# Designing a minibinder against a winged helix-turn-helix regulator

The target is a winged helix-turn-helix transcriptional regulator from the Terrabacteria group.

Target sequence: MAEPLHRFKSELFKTLGHPLRIHILELLRGGEVSVRALLRELDVEPSTASQQLGVLRTGGIVESRRADGTVYYRLRDPLVAELLDVGRRVFGKQVLDLQHVLAAQKRAEGQGRTRPARRLNRGRRAAVKR

Starting binder: SPIAERLRSLLSEARAVFKRVDELGLGDEAYSLLFDGQVTIYDAFASGLEPDFVERAIEAAEEALEVGRKAIEEAEQ

All structures and binding outcomes here are computed predictions, not laboratory measurements.

## 1. Positions 33 and 38

Problem: Is swapping L to I at position 33 and Q to R at position 38 of the starting binder expected to enhance or reduce affinity?

Solution: It is expected to reduce it greatly. Both positions lie in binder helix 2. I33 still rests against target R66, while R38 leans on target S47, which the glutamine only grazes. Binder E29 also loses its salt bridge to target R66. Extra positive charge may suit this arginine-bearing surface poorly, but neither swap can be blamed alone. The starting binder remains the working design.

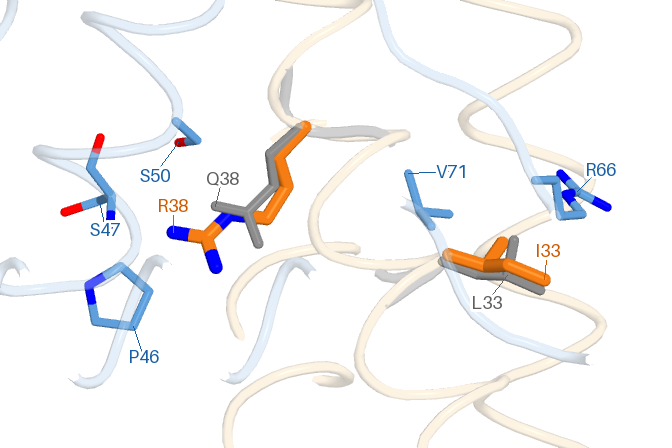
L to I at position 33 and Q to R at position 38 near target S47, S50 and R66, with old side chains gray, new ones orange and target residues blue. Only one of the repeated predictions is pictured each time, with dashes for its possible hydrogen bonds; the discussion ignores those that don't recur across predictions.

## 2. Position 35

Problem: Is F to Y at position 35 expected to increase affinity for the target?

Solution: No; a large decrease is expected. Binder F35, in helix 2, nestles among target V35, L39, P46, A49, S50, L53 and Y73. Tyrosine adds hydrogen bonds to the backbone of target P46 and S50 but loses touch with A49 and Y73. This mostly nonpolar pocket probably accommodates the extra hydroxyl only by compromising the ring's fit.

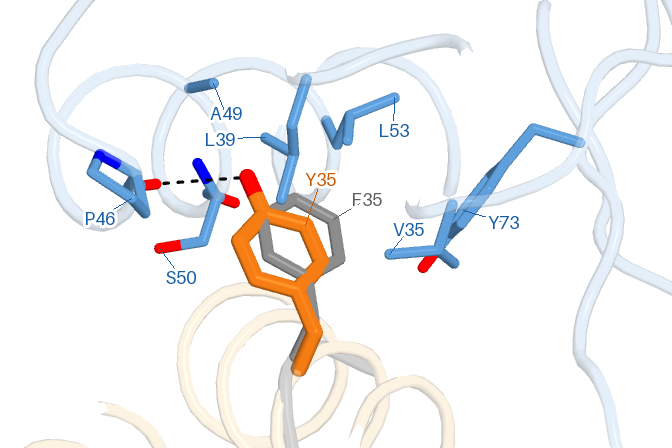
F to Y at position 35, among target V35, L39, P46, A49, S50, L53 and Y73.

## 3. Position 31

Problem: What happens to binding with Y to R at position 31?

Solution: It likely goes down. Binder Y31, in helix 2, lies against target V35, R36 and L39. Arginine gives up that packing and brings a positive charge close to target R36, which probably repels it. Hydrogen bonds from binder L26 to target R36 and from binder S32 to target V71 also disappear, though binder D43 gains one to the backbone of target T58.

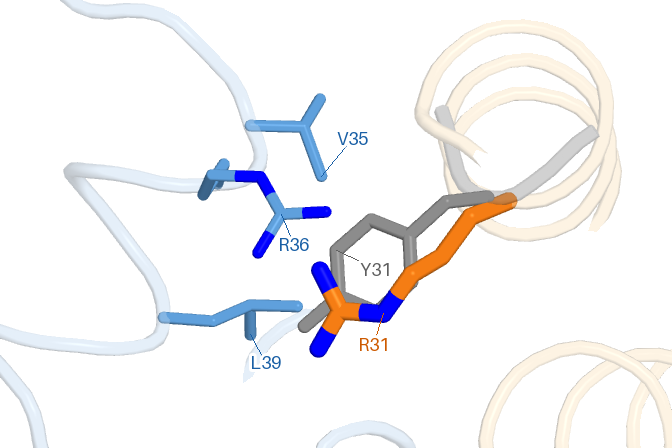
Y to R at position 31, beside target V35, R36 and L39.

## 4. Positions 18 and 32

Problem: A variant with F to M at position 18 and S to R at position 32 is predicted to bind about as well as the working design. True or false?

Solution: False; predicted binding is far worse. Binder F18, in helix 1, normally touches target P46. Binder S32, in helix 2, fits against target V35, T70 and V71 and hydrogen-bonds to the V71 backbone. The variant cannot be placed reliably on the target. Arginine may be too large for the serine's niche, though the methionine could contribute.

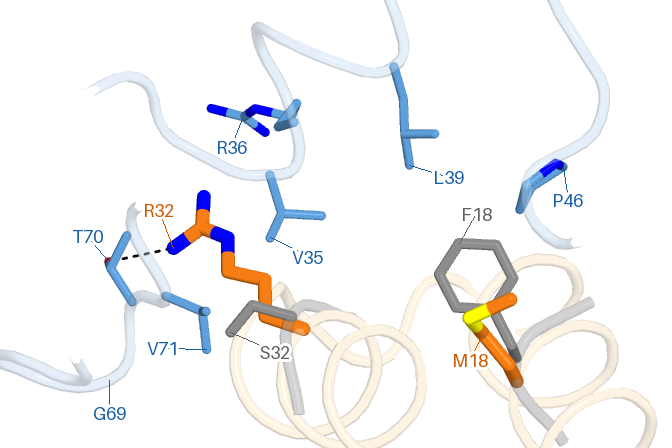
F to M at position 18 and S to R at position 32, with target V35, P46, T70 and V71.

## 5. Position 33

Problem: Is there any predicted binding penalty from L to M at position 33?

Solution: None, and no bonus either. Methionine lies against target R66 as leucine does, and binder S32 gains a hydrogen bond to target T70. Either nonpolar side chain seems adequate here, and the working design keeps leucine.

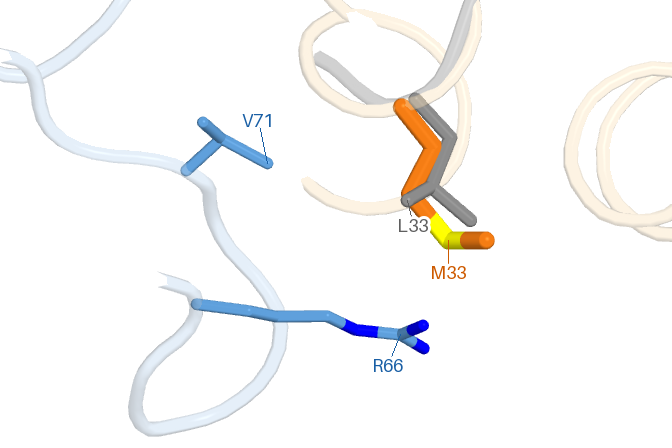
L to M at position 33, near target R66 and V71.

## 6. Positions 29 and 31

Problem: Are E to Q at position 29 and Y to Q at position 31 together expected to enhance or reduce affinity?

Solution: They are expected to reduce it. In helix 2, Q29 still touches target G69 but loses the backbone hydrogen bond to it and the salt bridge to target R66. Q31 only brushes target R36, whose hydrogen bond to binder L26 is lost. Removing the tyrosine's packing is a plausible cause, as in variant 3, but these swaps are not tested separately.

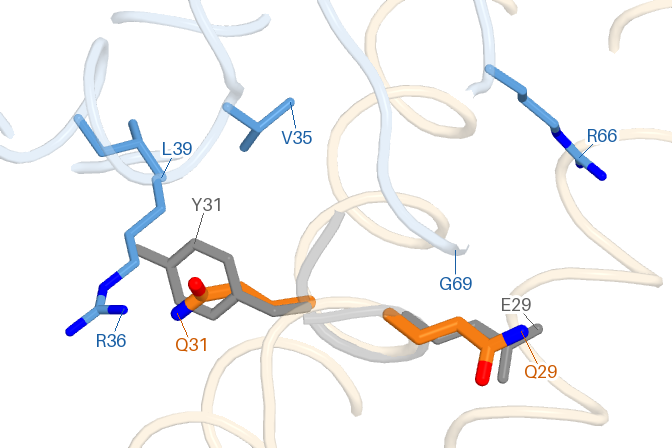
E to Q at position 29 and Y to Q at position 31, with target V35, R36, L39, R66 and G69.

## 7. Positions 39 and 43

Problem: Are V to I at position 39 and D to E at position 43 expected to increase affinity?

Solution: No; essentially no change is expected. Both swaps lengthen helix 2 side chains. I39 keeps valine's contacts with target S50, L53 and R57 and also reaches Y73. E43 retains the salt bridge to target R57 but loses aspartate's hydrogen bond to target T58. Gains and losses may cancel, and the pair is not carried forward.

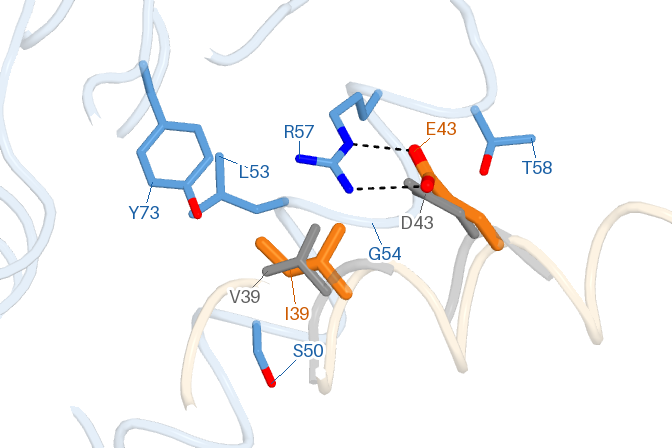
V to I at position 39 and D to E at position 43, near target L53, R57, T58 and Y73.

## 8. Positions 39 and 43

Problem: What happens to binding with V to F at position 39 and D to N at position 43?

Solution: It likely drops sharply. No dependable binding arrangement emerges, so the explanation rests on the old contacts. Phenylalanine may crowd the space valine fills beside target S50 and L53, while neutral asparagine cannot form the salt bridge to target R57. Either or both could be responsible.

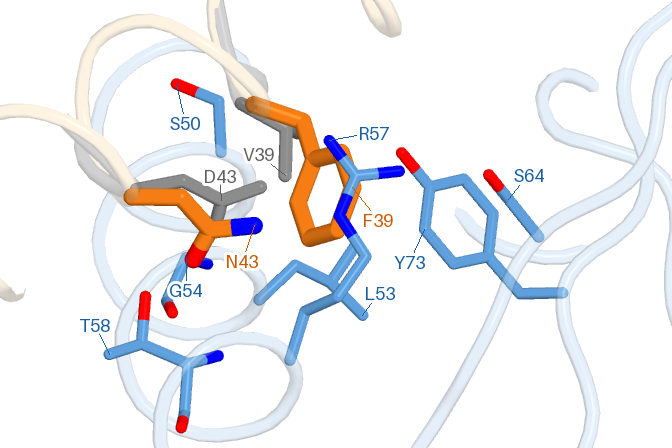
V to F at position 39 and D to N at position 43, overlaid on the working design's pose near target S50, L53, R57 and T58.

## 9. Positions 15 and 42

Problem: Swapping R to Q at position 15 and Y to N at position 42 leaves predicted binding about the same. True or false?

Solution: False; the variant is predicted to bind better. In helix 1, Q15 only skims target S47, where arginine rests more closely. In helix 2, N42 keeps tyrosine's contact with target Q51 and hydrogen-bonds to target S50, which the ring simply lies against. Binder V39 loses contact with target R57. A compact polar group may suit this polar patch, and shedding positive charge may also help, but the credit cannot be divided. Both swaps enter the working design.

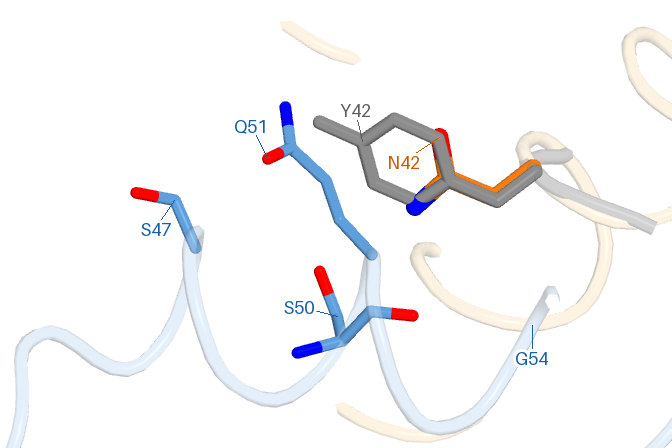
Y to N at position 42, beside target S47, S50, Q51 and G54.

## 10. Positions 28 and 35

Problem: Is there any binding penalty from D to Q at position 28 with F to S at position 35?

Solution: Yes, a large one is predicted. The variant has no trustworthy placement on the target. Glutamine lacks the charge that pairs binder D28, early in helix 2, with target R36, and serine is far too small to fill the phenylalanine's pocket. Both losses could matter.

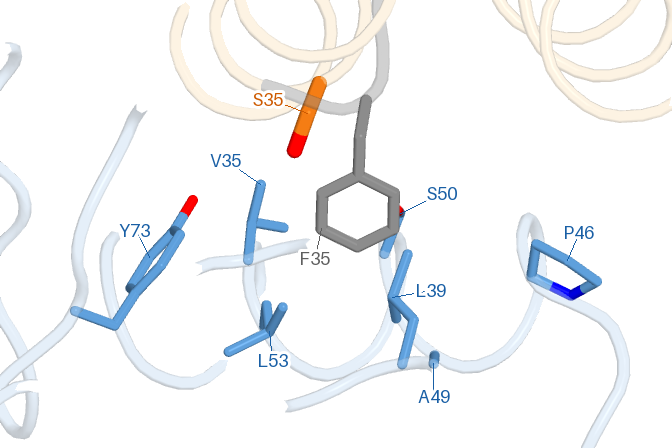
F to S at position 35, among target V35, L39, P46, L53 and Y73.

## 11. Positions 39 and 63

Problem: Are V to N at position 39 and E to R at position 63 expected to enhance or reduce affinity?

Solution: They are expected to reduce it greatly. The modelled complex is too uncertain to supply new contacts. Asparagine puts a polar group where valine meets target L53. In helix 3, binder E63 normally forms a salt bridge with target R66, so reversing its charge could turn attraction into repulsion. Each swap's share is unknown.

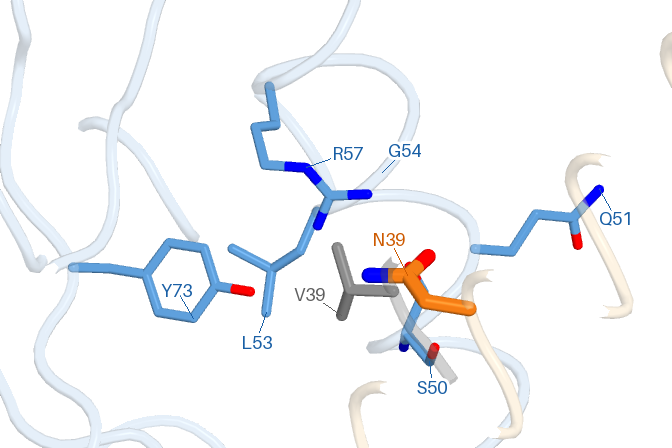
V to N at position 39, near target S50, L53, R57 and Y73.

## 12. Position 43

Problem: Is D to E at position 43, on its own, expected to increase affinity?

Solution: Yes, an increase is expected. Aspartate forms a salt bridge with target R57 and a hydrogen bond with T58. Glutamate keeps the bridge, has a backbone hydrogen bond with T58, and settles against target G54, R57 and T58. Binder V39 also gains contact with target Y73. The extra methylene probably improves packing while preserving the charge pair.

Variant 7 includes this swap without a predicted gain, but it differs at positions 15, 39 and 42, so context appears to matter. E43 joins the working design.

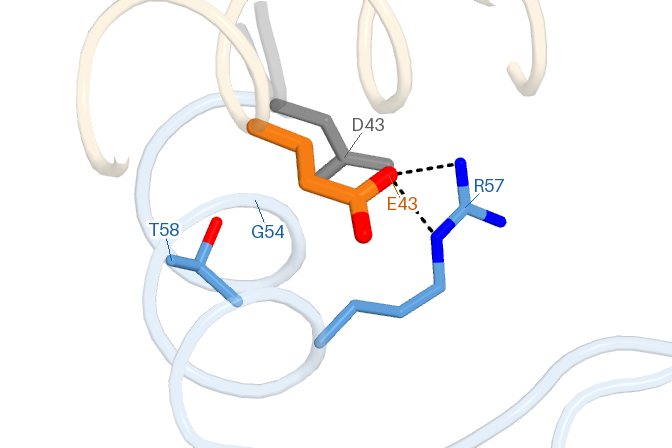
D to E at position 43, beside target G54, R57 and T58.

## 13. Position 29

Problem: What happens to binding with E to L at position 29?

Solution: It likely stays put. Leucine loses the salt bridge to target R66 but keeps the backbone hydrogen bond with target G69 and lies against that glycine. Binder D36 gains a hydrogen bond to target S64. The bridge appears dispensable, or else the new contacts offset it. The working design keeps E29.

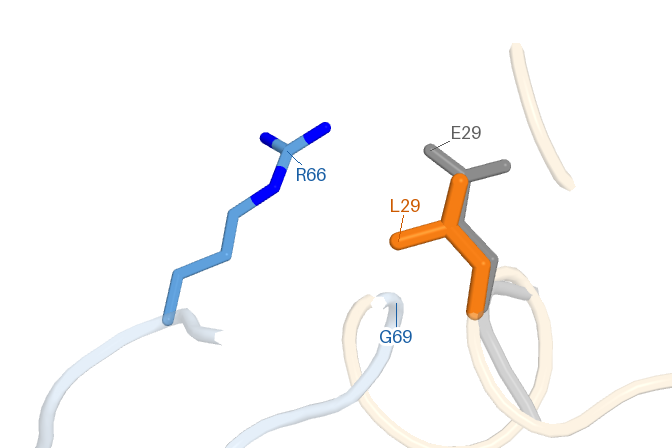
E to L at position 29, near target R66 and G69.

## 14. Position 35

Problem: With F to R at position 35, the variant and the working design are predicted to bind about equally. True or false?

Solution: False; the variant's predicted binding is far worse. No reliable bound structure is found. Arginine would bring a charge into the pocket lined by target V35, L39 and L53, probably a costly replacement for a nonpolar ring.

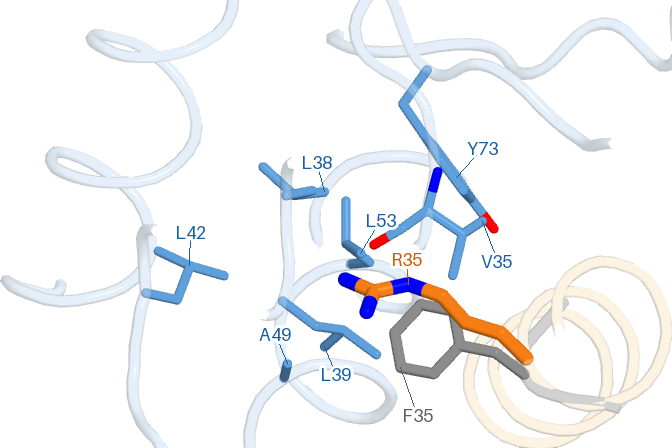
F to R at position 35, overlaid on the working design's pose among target V35, L39, A49, L53 and Y73.

## 15. Positions 31 and 35

Problem: Is there any binding penalty from combining Y to R at position 31 with F to Y at position 35?

Solution: Yes, a penalty is predicted. R31 touches the like-charged target R36 and loses the ring's contacts with target V35 and L39. Y35 again trades contact with target A49 and Y73 for backbone hydrogen bonds. Each swap alone weakens predicted binding in the starting binder, so both probably contribute. The contacts do not explain why this drop is milder than in variant 2.

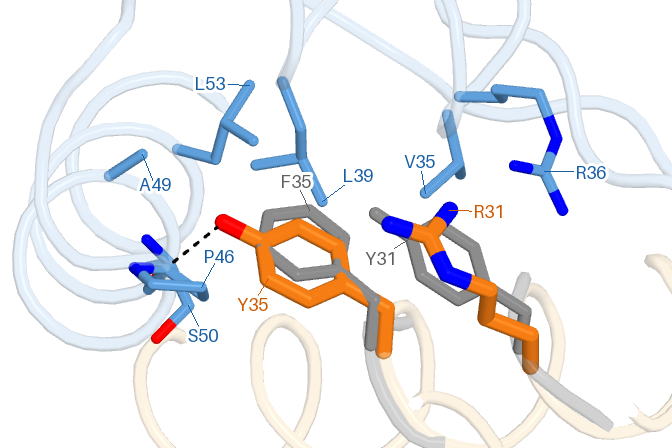
Y to R at position 31 and F to Y at position 35, with target V35, R36, L39, P46 and S50.

## 16. Position 3

Problem: Is I to T at position 3 expected to enhance or reduce affinity?

Solution: It is expected to do neither. This helix 1 position makes no lasting contact with the target as either residue, which probably explains the indifference. Isoleucine stays.

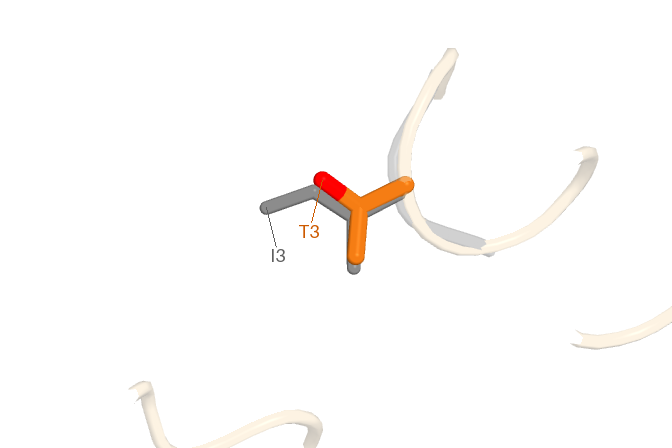
I to T at position 3, with no target residue near enough to show.

## 17. Position 56

Problem: Is R to Y at position 56 expected to increase affinity?

Solution: No; it is expected to stay about the same. Binder R56, in helix 3, has no persistent target contact, and tyrosine only grazes target R57. Binder D36 gains a hydrogen bond to target S64 without evident benefit. The position seems peripheral, and the swap is not kept.

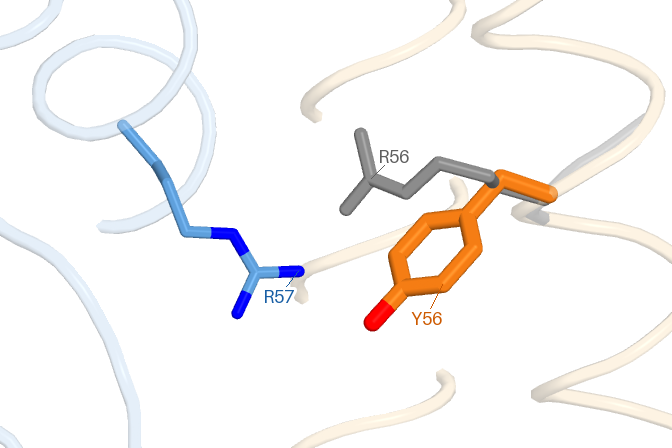
R to Y at position 56, near target R57.

## What this target wants from a binder

The best design carries R to Q at position 15, Y to N at position 42 and D to E at position 43. It is predicted to bind far better than the starting binder, with a confidently modelled interface.

Final binder: SPIAERLRSLLSEAQAVFKRVDELGLGDEAYSLLFDGQVTINEAFASGLEPDFVERAIEAAEEALEVGRKAIEEAEQ

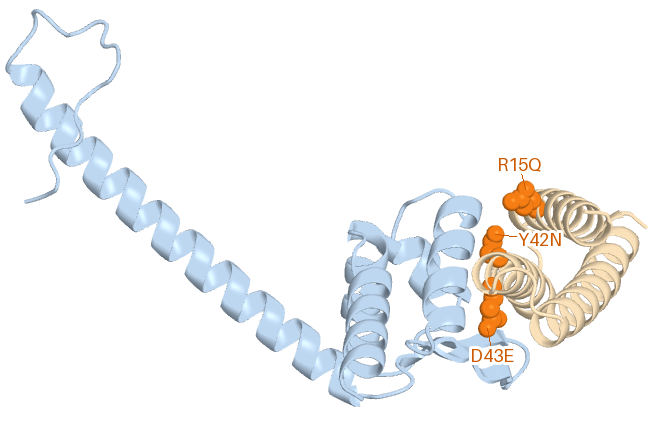
The final complex, with the target pale blue, the binder pale orange and side chains that differ from the start as orange spheres.

The predictions favor an interface carried by binder helix 2. At its center, F35 fills the nonpolar pocket, Y31 covers target V35, R36 and L39, and a modest aliphatic residue at position 39 meets target L53. Leucine or methionine serves at position 33, and position 32 probably needs to stay small.

Around this center, they favor acids facing arginines: binder D28 with target R36, binder D36 and E43 with target R57, and binder E63 with target R66. Glutamate outperforms aspartate at position 43 in the final context, while the charge at position 29 appears optional. Neutral, polar Q15 and N42 are favored as a pair.

The predictions argue against a hydroxyl or positive charge at position 35 and arginine at position 31. Less certainly, because the evidence comes from paired swaps, they discourage aromatic or polar residues at position 39 and arginine at positions 32, 38 and 63.